Interviewer: The target is an ABM domain-containing protein from Actinomycetes: MTDNNLDDELCVWTYWVRLDREDEFRRLLAQHWPTLRRLGFVLDEEPMVLRSVEDPPVYVEIFTWASEGMRPAHNHPDVIPIWEGLKALVEVRDEGRSVPGMSFPFYRRIQLQEN

The starting binder is a nanobody, numbered sequentially along its chain: QVQLQESGGGLVQAGGSLRLSCAASGSDIGIFYAGWYRQAPGKQRELVAHSPSASRIDYADSVKGRFTISRDNAKNTVYLQMNSLKPEDTAVYYCNADVARDFFPLDEYWGQGTQVTVSS

The predicted pose of the binder on its target:
Amino acid sequence: MTDNNLDDELCVWTYWVRLDREDEFRRLLAQHWPTLRRLGFVLDEEPMVLRSVEDPPVYVEIFTWASEGMRPAHNHPDVIPIWEGLKALVEVRDEGRSVPGMSFPFYRRIQLQEN
Amino acid sequence: QVQLQESGGGLVQAGGSLRLSCAASGSDIGIFYAGWYRQAPGKQRELVAHSPSASRIDYADSVKGRFTISRDNAKNTVYLQMNSLKPEDTAVYYCNADVARDFFPLDEYWGQGTQVTVSS
């Protein structure tokens, strides 16, 4: 019996977006999750997408990978052009990252006890 | 060029422990989807432990509860902690991982193998 708990782990993708490229970034990001969903790579739960209140802009995209979706996404011909495009619209800021201008940490939902 | 370098193998008595390491060499790389396989003389290579995602780990039934896969992303290193070793664990152990320079695309790599021998 396999215990698959990917549903409890959220991807929190962070993008340090170039000033003045936000319109282009938003149009491309709007394709990202729907493409992953069509391919079955993510769960059928709409992502949360956030922008920093302050400039320079930081965008956050929160979603959950399907159990077997993350690995094939890295080589999929419909996904790679989107990721290359997003990568072209970000910039390096002096923070820890997975690649220049982007970060892909995972978080687990936790339940805080009252009192 | 990316290479996976295994270490930590050797001769150990039954009931003992070993920790295998698999380090990826190269600049600006990340390790994804790492696993350990083993091959005993005259047998097919078999999965030992595989981590296809951050939270999912698959172990061969024969090693569950005795072996633990883990990783240190800062060192680009994957580990296999092997406890309560048995003579039937004797094999060449291979590291396998997908590696990327900029998150994509992934390329698959195998290490050269490290011998683990468990004596009675």

Where do they meet?

Designer: The target offers helical residues, including Glu9, Met70, Arg71, His74, Trp83 and Lys87, plus Trp13 on a strand and loop residues such as Val99, Phe104 and Phe106. All structures and outcomes here are computed, not measured. Each mutant is compared with the template, the best design so far.

Interviewer: Take Tyr33Gly+Phe104Tyr. In CDR1, Tyr33 lies against the target's Met70 and Arg71, hydrogen-bonding to their backbone and to His74. The binder's Phe104, in CDR3, contacts His74, Ile80, Trp83 and Glu84.

Designer: The pair is predicted to be damaging, and no reliable pose emerges. Losing a ring or adding a hydroxyl in largely nonpolar surroundings could be responsible.

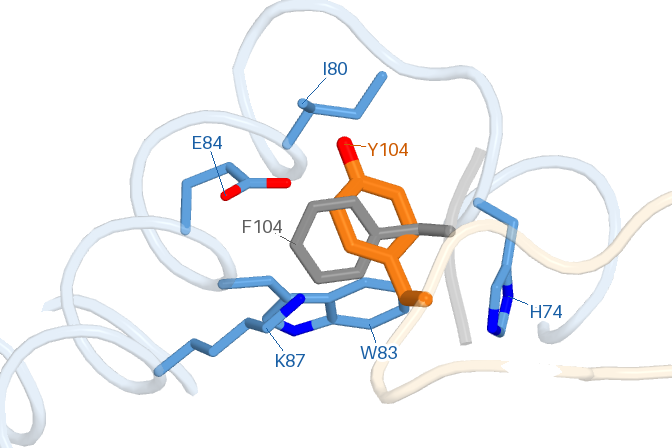
Phe104Tyr near the target's His74, Ile80 and Trp83, with the old side chain gray, the new one orange and target residues blue. Only one of the repeated predictions is pictured each time, with dashes for its possible hydrogen bonds; the discussion ignores those that don't recur across predictions.

Interviewer: What about Ser53Thr in CDR2, where serine only grazes the target's Leu6 and Met70?

Designer: It is predicted to be tolerated, without gain. Threonine hydrogen-bonds to Glu9 and meets Met70 and Phe106, so added contacts need not mean improvement.

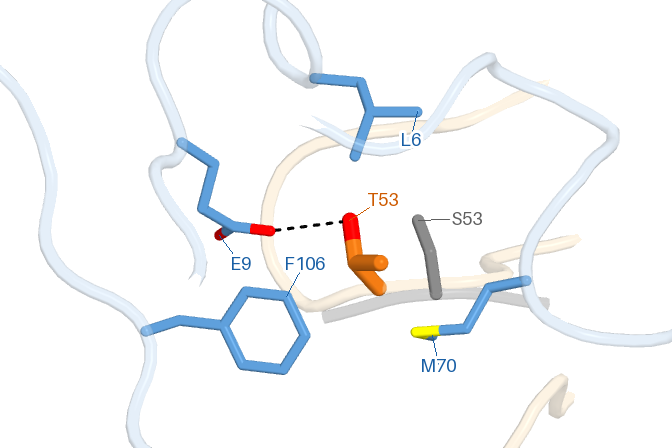
Ser53Thr beside the target's Leu6, Glu9, Met70 and Phe106.

Interviewer: Phe104Ser+Leu106Met changes that CDR3 ring and a leucine that rests on the target's His74, its backbone bonded to Asn75.

Designer: The calculation disfavors it and gives no trustworthy pose. Serine probably cannot cover the patch around Ile80 and Trp83, though methionine may share the blame.

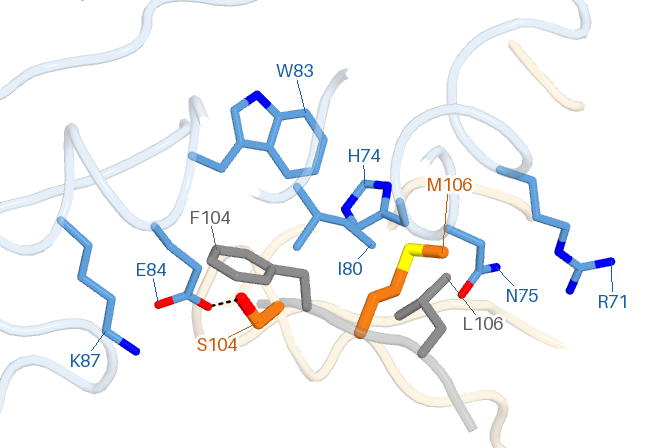
Phe104Ser+Leu106Met near the target's His74, Asn75, Ile80 and Trp83.

Interviewer: And Tyr33Phe+Ala100Ser? The tyrosine gives up its hydroxyl, and the alanine has no lasting target contact.

Designer: The predicted effect is neutral. Phe33 sits against the target's Met70, Arg71 and His74, while Ser100 stays uninvolved. The hydroxyl appears dispensable here.

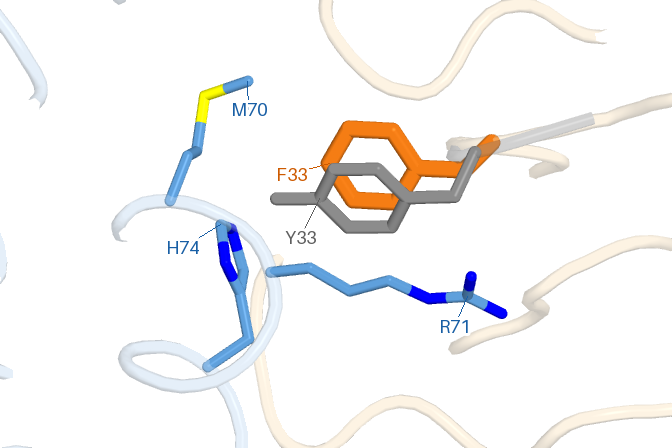
Tyr33Phe beside the target's Met70, Arg71 and His74.

Interviewer: Tyr33Ser+Asp98Gln replaces the same tyrosine and a CDR3 aspartate salt-bridged to the target's Arg71.

Designer: This mutant comes out behind in the prediction, with its placement uncertain. Both a ring and a charge vanish near Arg71, and their effects cannot be separated.

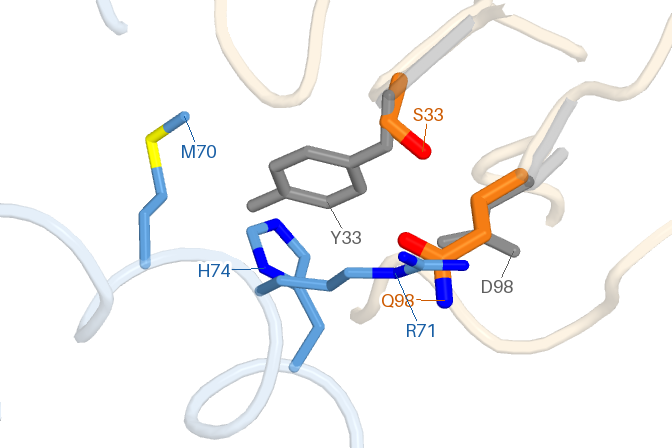
Tyr33Ser+Asp98Gln, laid onto the earlier design's pose, with the target's Met70, Arg71 and His74.

Interviewer: What of Gly30Gln+Tyr33Phe? The glycine makes no stable contact, and the tyrosine still faces the target's Met70, Arg71 and His74.

Designer: It comes out level in the prediction. Gln30 brushes the target's Ser98, and Phe33 now lacks steady contact. The binder's Phe32 reaches His74, perhaps compensating.

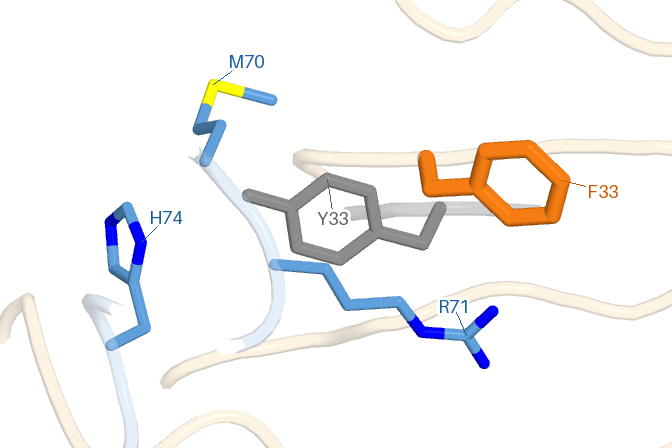
Tyr33Phe with the target's Met70, Arg71 and His74.

Interviewer: Tyr33Ile+Ser55Tyr alters that tyrosine and a CDR2 serine hydrogen-bonded to the target's Glu9.

Designer: The predicted effect is negative, with no dependable pose. Branched isoleucine may substitute poorly for a flat ring, or Tyr55 may be too bulky.

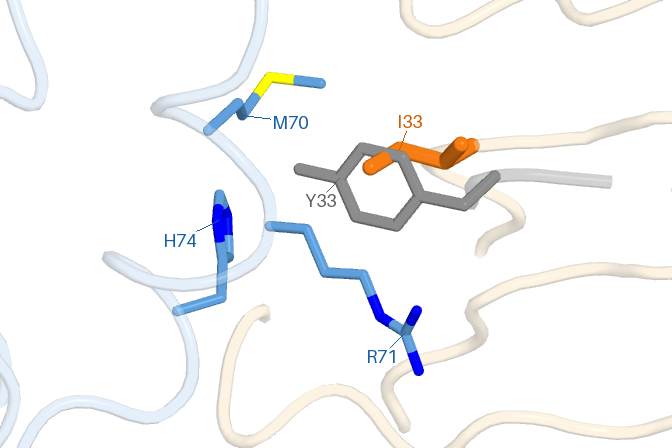
Tyr33Ile near the target's Met70, Arg71 and His74.

Interviewer: How about Phe103Trp? This CDR3 residue nestles among the target's Trp13, His74, Trp83 and Phe104.

Designer: It is predicted to bind more tightly and becomes the template. Tryptophan keeps Trp13, Trp83 and Phe104 and extends to Val99 and Met102. The larger ring probably fills this hydrophobic pocket better, although the binder's Tyr33 loses its bond to the Met70 backbone.

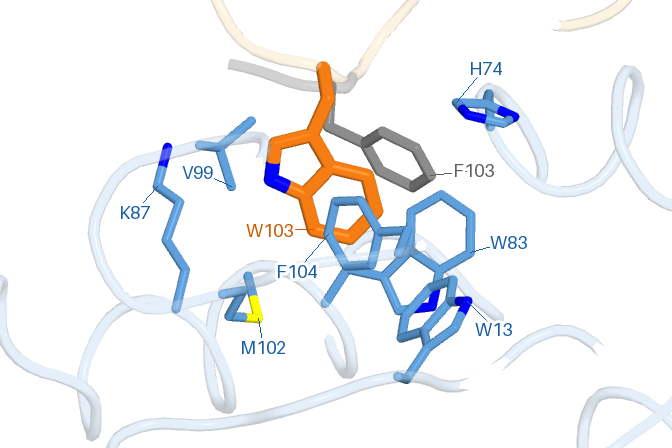
Phe103Trp among the target's Trp13, Trp83, Val99, Met102 and Phe104.

Interviewer: Now Phe32Trp+Ser55Val. In this template Phe32 has no persistent contact, and Ser55 only skims the target's Glu9 and Arg108.

Designer: The calculation favors the pair, and both carry forward. Trp32 reaches the target's His74 and Phe104, and Val55 leans on Glu9, while the binder's Arg56 leaves Asn4. Either mutation could help by burying more surface.

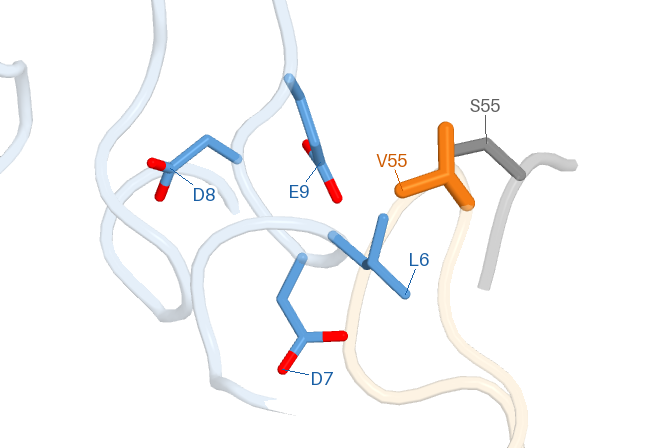
Ser55Val near the target's Leu6, Asp8 and Glu9, with the old binder laid onto the new pose.

Interviewer: And Ala54Gly+Asp98Pro? The alanine touches the target's Phe106, and the aspartate pairs with Arg71.

Designer: That is predicted to be severely damaging. Gly54 loses its contact, and Pro98 merely rests against Arg71, which the binder's Leu106 and Glu108 now also engage. Tyr33 loses the target's His74, and Trp32 its Phe104. Both mutations alter backbone flexibility, so either might displace the loops.

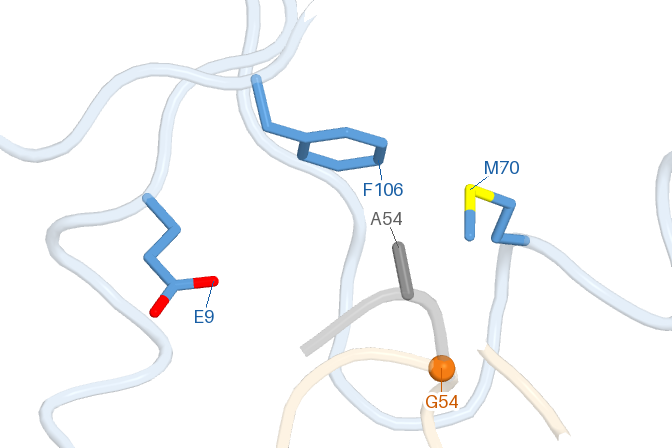
Ala54Gly near the target's Glu9, Met70 and Phe106.

Interviewer: Consider Tyr33His+Val55Ile. Tyr33 contacts the target's Met70 and Arg71 and hydrogen-bonds to His74, while Val55 lies against Glu9.

Designer: This mutant falls far behind in the prediction. His33 keeps Met70 and Arg71 but not His74. Ile55 adds Phe106 and Tyr107, and the binder's Arg56 loses its salt bridge to Glu68. A smaller, more polar ring or a shifted CDR2 might explain it.

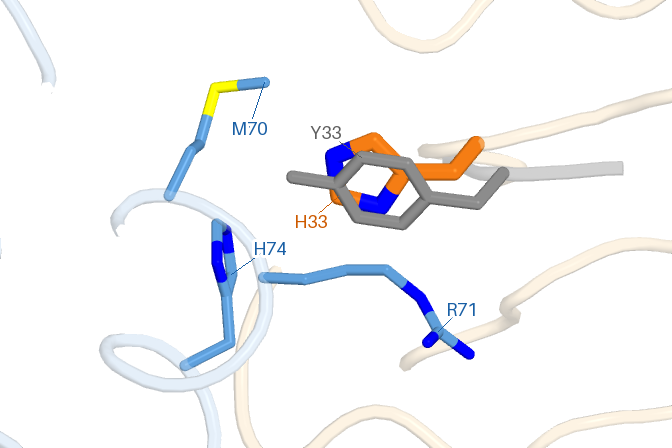
Tyr33His beside the target's Met70, Arg71 and His74.

Interviewer: What about Ala54Ile+Asp98Glu, again at the contacts with the target's Phe106 and Arg71?

Designer: The pair is predicted to be advantageous and joins the template. Ile54 still meets Phe106, and Glu98 keeps the salt bridge. Longer side chains may fit better, but the contacts don't explain the gain: the binder's Asp58 nears the like-charged Glu68, Tyr33 leaves Met70, and Asp102 loses its close packing with Lys87.

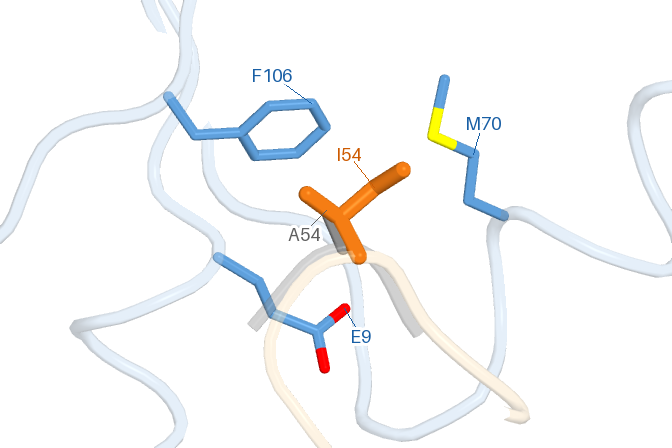
Ala54Ile beside the target's Glu9, Met70 and Phe106.

Interviewer: Take Tyr33Leu+Asp102Asn. Tyr33 now engages the target's Arg71 and His74, while Asp102, in CDR3, salt-bridges to Lys87 and touches Val99.

Designer: It is predicted to bind much more weakly. Leu33 meets Met70 and Arg71 but misses His74, and Asn102 only grazes Lys87, Val99 and Pro100. The binder's Trp32 also slips off the target's Phe104. Either the ring or the charge could be the costly loss.

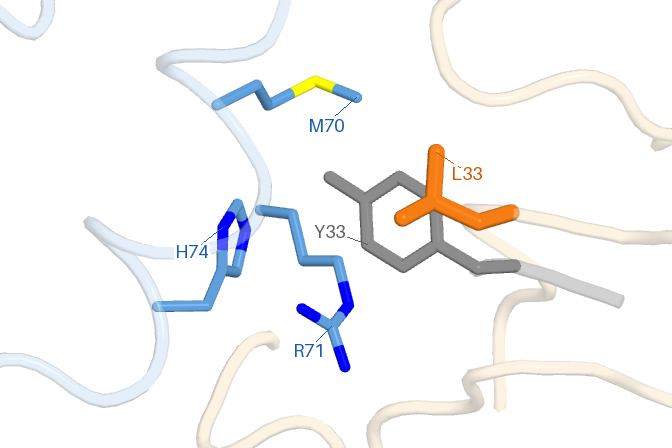
Tyr33Leu with the target's Met70, Arg71 and His74.

Interviewer: Ser53Thr+Asp102Asn changes the same aspartate and a serine that now hydrogen-bonds to the target's Glu9.

Designer: The calculation strongly disfavors it. Thr53 keeps that bond, while neutral Asn102 forfeits the Lys87 salt bridge. Since threonine is tolerated in the starting design, the lost charge is the likelier cause, though it isn't isolated.

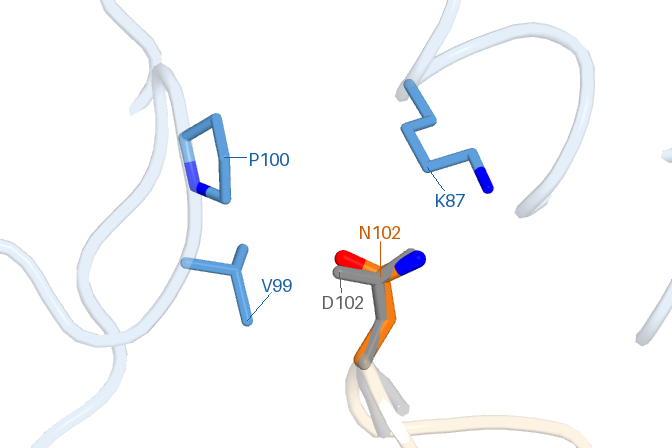
Asp102Asn near the target's Lys87, Val99 and Pro100.

Interviewer: And Leu106Tyr, where leucine sits against the target's His74 and bonds through its backbone to Asn75?

Designer: The predicted effect is strongly negative. Tyrosine keeps both contacts and adds Arg71, but the binder's Tyr33 loses His74, and Trp32 loses the target's Phe104. The bulky ring seems to crowd out its neighbors.

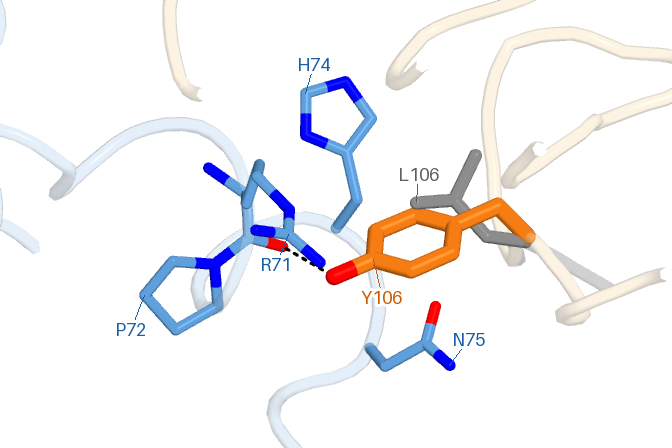
Leu106Tyr beside the target's Arg71, Pro72, His74 and Asn75.

Interviewer: What does Tyr33Leu do alone, replacing the ring against the target's Arg71 and His74?

Designer: It is predicted to be highly damaging. Leucine retains only Arg71, and the binder's Trp32 loses the target's Met70, His74 and Phe104. Glu98 and Leu106 close in on Arg71 without making up for it. An aromatic residue at 33 may help position its neighbor.

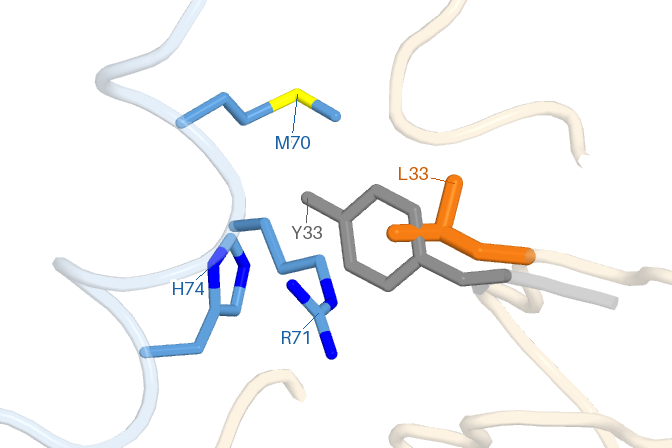
Tyr33Leu near the target's Met70, Arg71 and His74.

Interviewer: How about Glu98Met, at the salt bridge with the target's Arg71?

Designer: It is predicted to be tolerated, and the template stays. Methionine hardly reaches Arg71, but the binder's Ser51 gains a hydrogen bond to that residue involving the backbone, which may offset the loss.

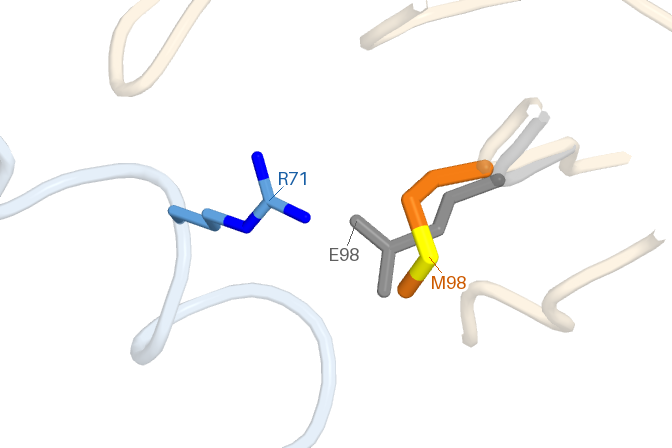
Glu98Met beside the target's Arg71.

Interviewer: Which design stands best overall?

Designer: The one carrying Phe32Trp+Ala54Ile+Ser55Val+Asp98Glu+Phe103Trp comes out far ahead of the start in the prediction, with a confidently modelled interface: QVQLQESGGGLVQAGGSLRLSCAASGSDIGIWYAGWYRQAPGKQRELVAHSPSIVRIDYADSVKGRFTISRDNAKNTVYLQMNSLKPEDTAVYYCNAEVARDWFPLDEYWGQGTQVTVSS

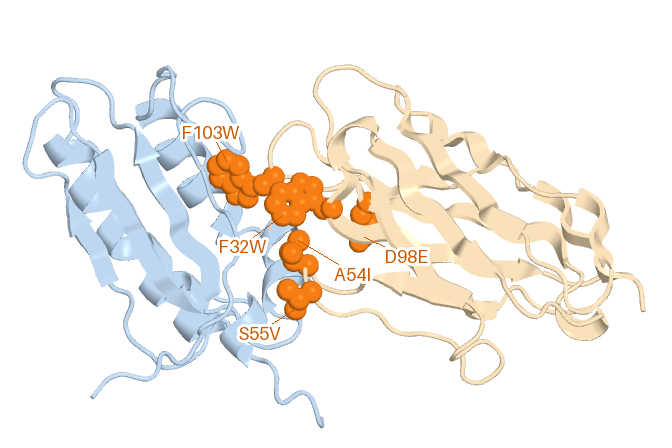
The final complex, with the target pale blue, the binder pale orange and side chains that differ from the start as orange spheres.

Interviewer: What does this target want from a binder?

Designer: The predictions favor an aromatic core. Tryptophan at binder position 103 suits the pocket lined by the target's Trp13, Trp83, Val99, Met102 and Phe104, and is the only gain traced to a single mutation. The binder's Phe104 covers Ile80 and Trp83, while Trp32, Tyr33 and Leu106 surround the target's His74. Position 33 appears to need tyrosine or, at least in the starting design, phenylalanine.

Around that core, they favor an acidic residue at binder position 102 facing Lys87, and the best design has branched hydrophobic residues at 54 and 55 against Phe106 and Glu9. Its Arg56 pairs with the target's Glu68, and its Glu98 with Arg71, though the charge at 98 looks replaceable. The calculations argue against leucine at 33 and tyrosine at 106 and, less directly, against small residues at 33 or 104, histidine at 33, glycine at 54 with proline at 98, and neutralizing 102.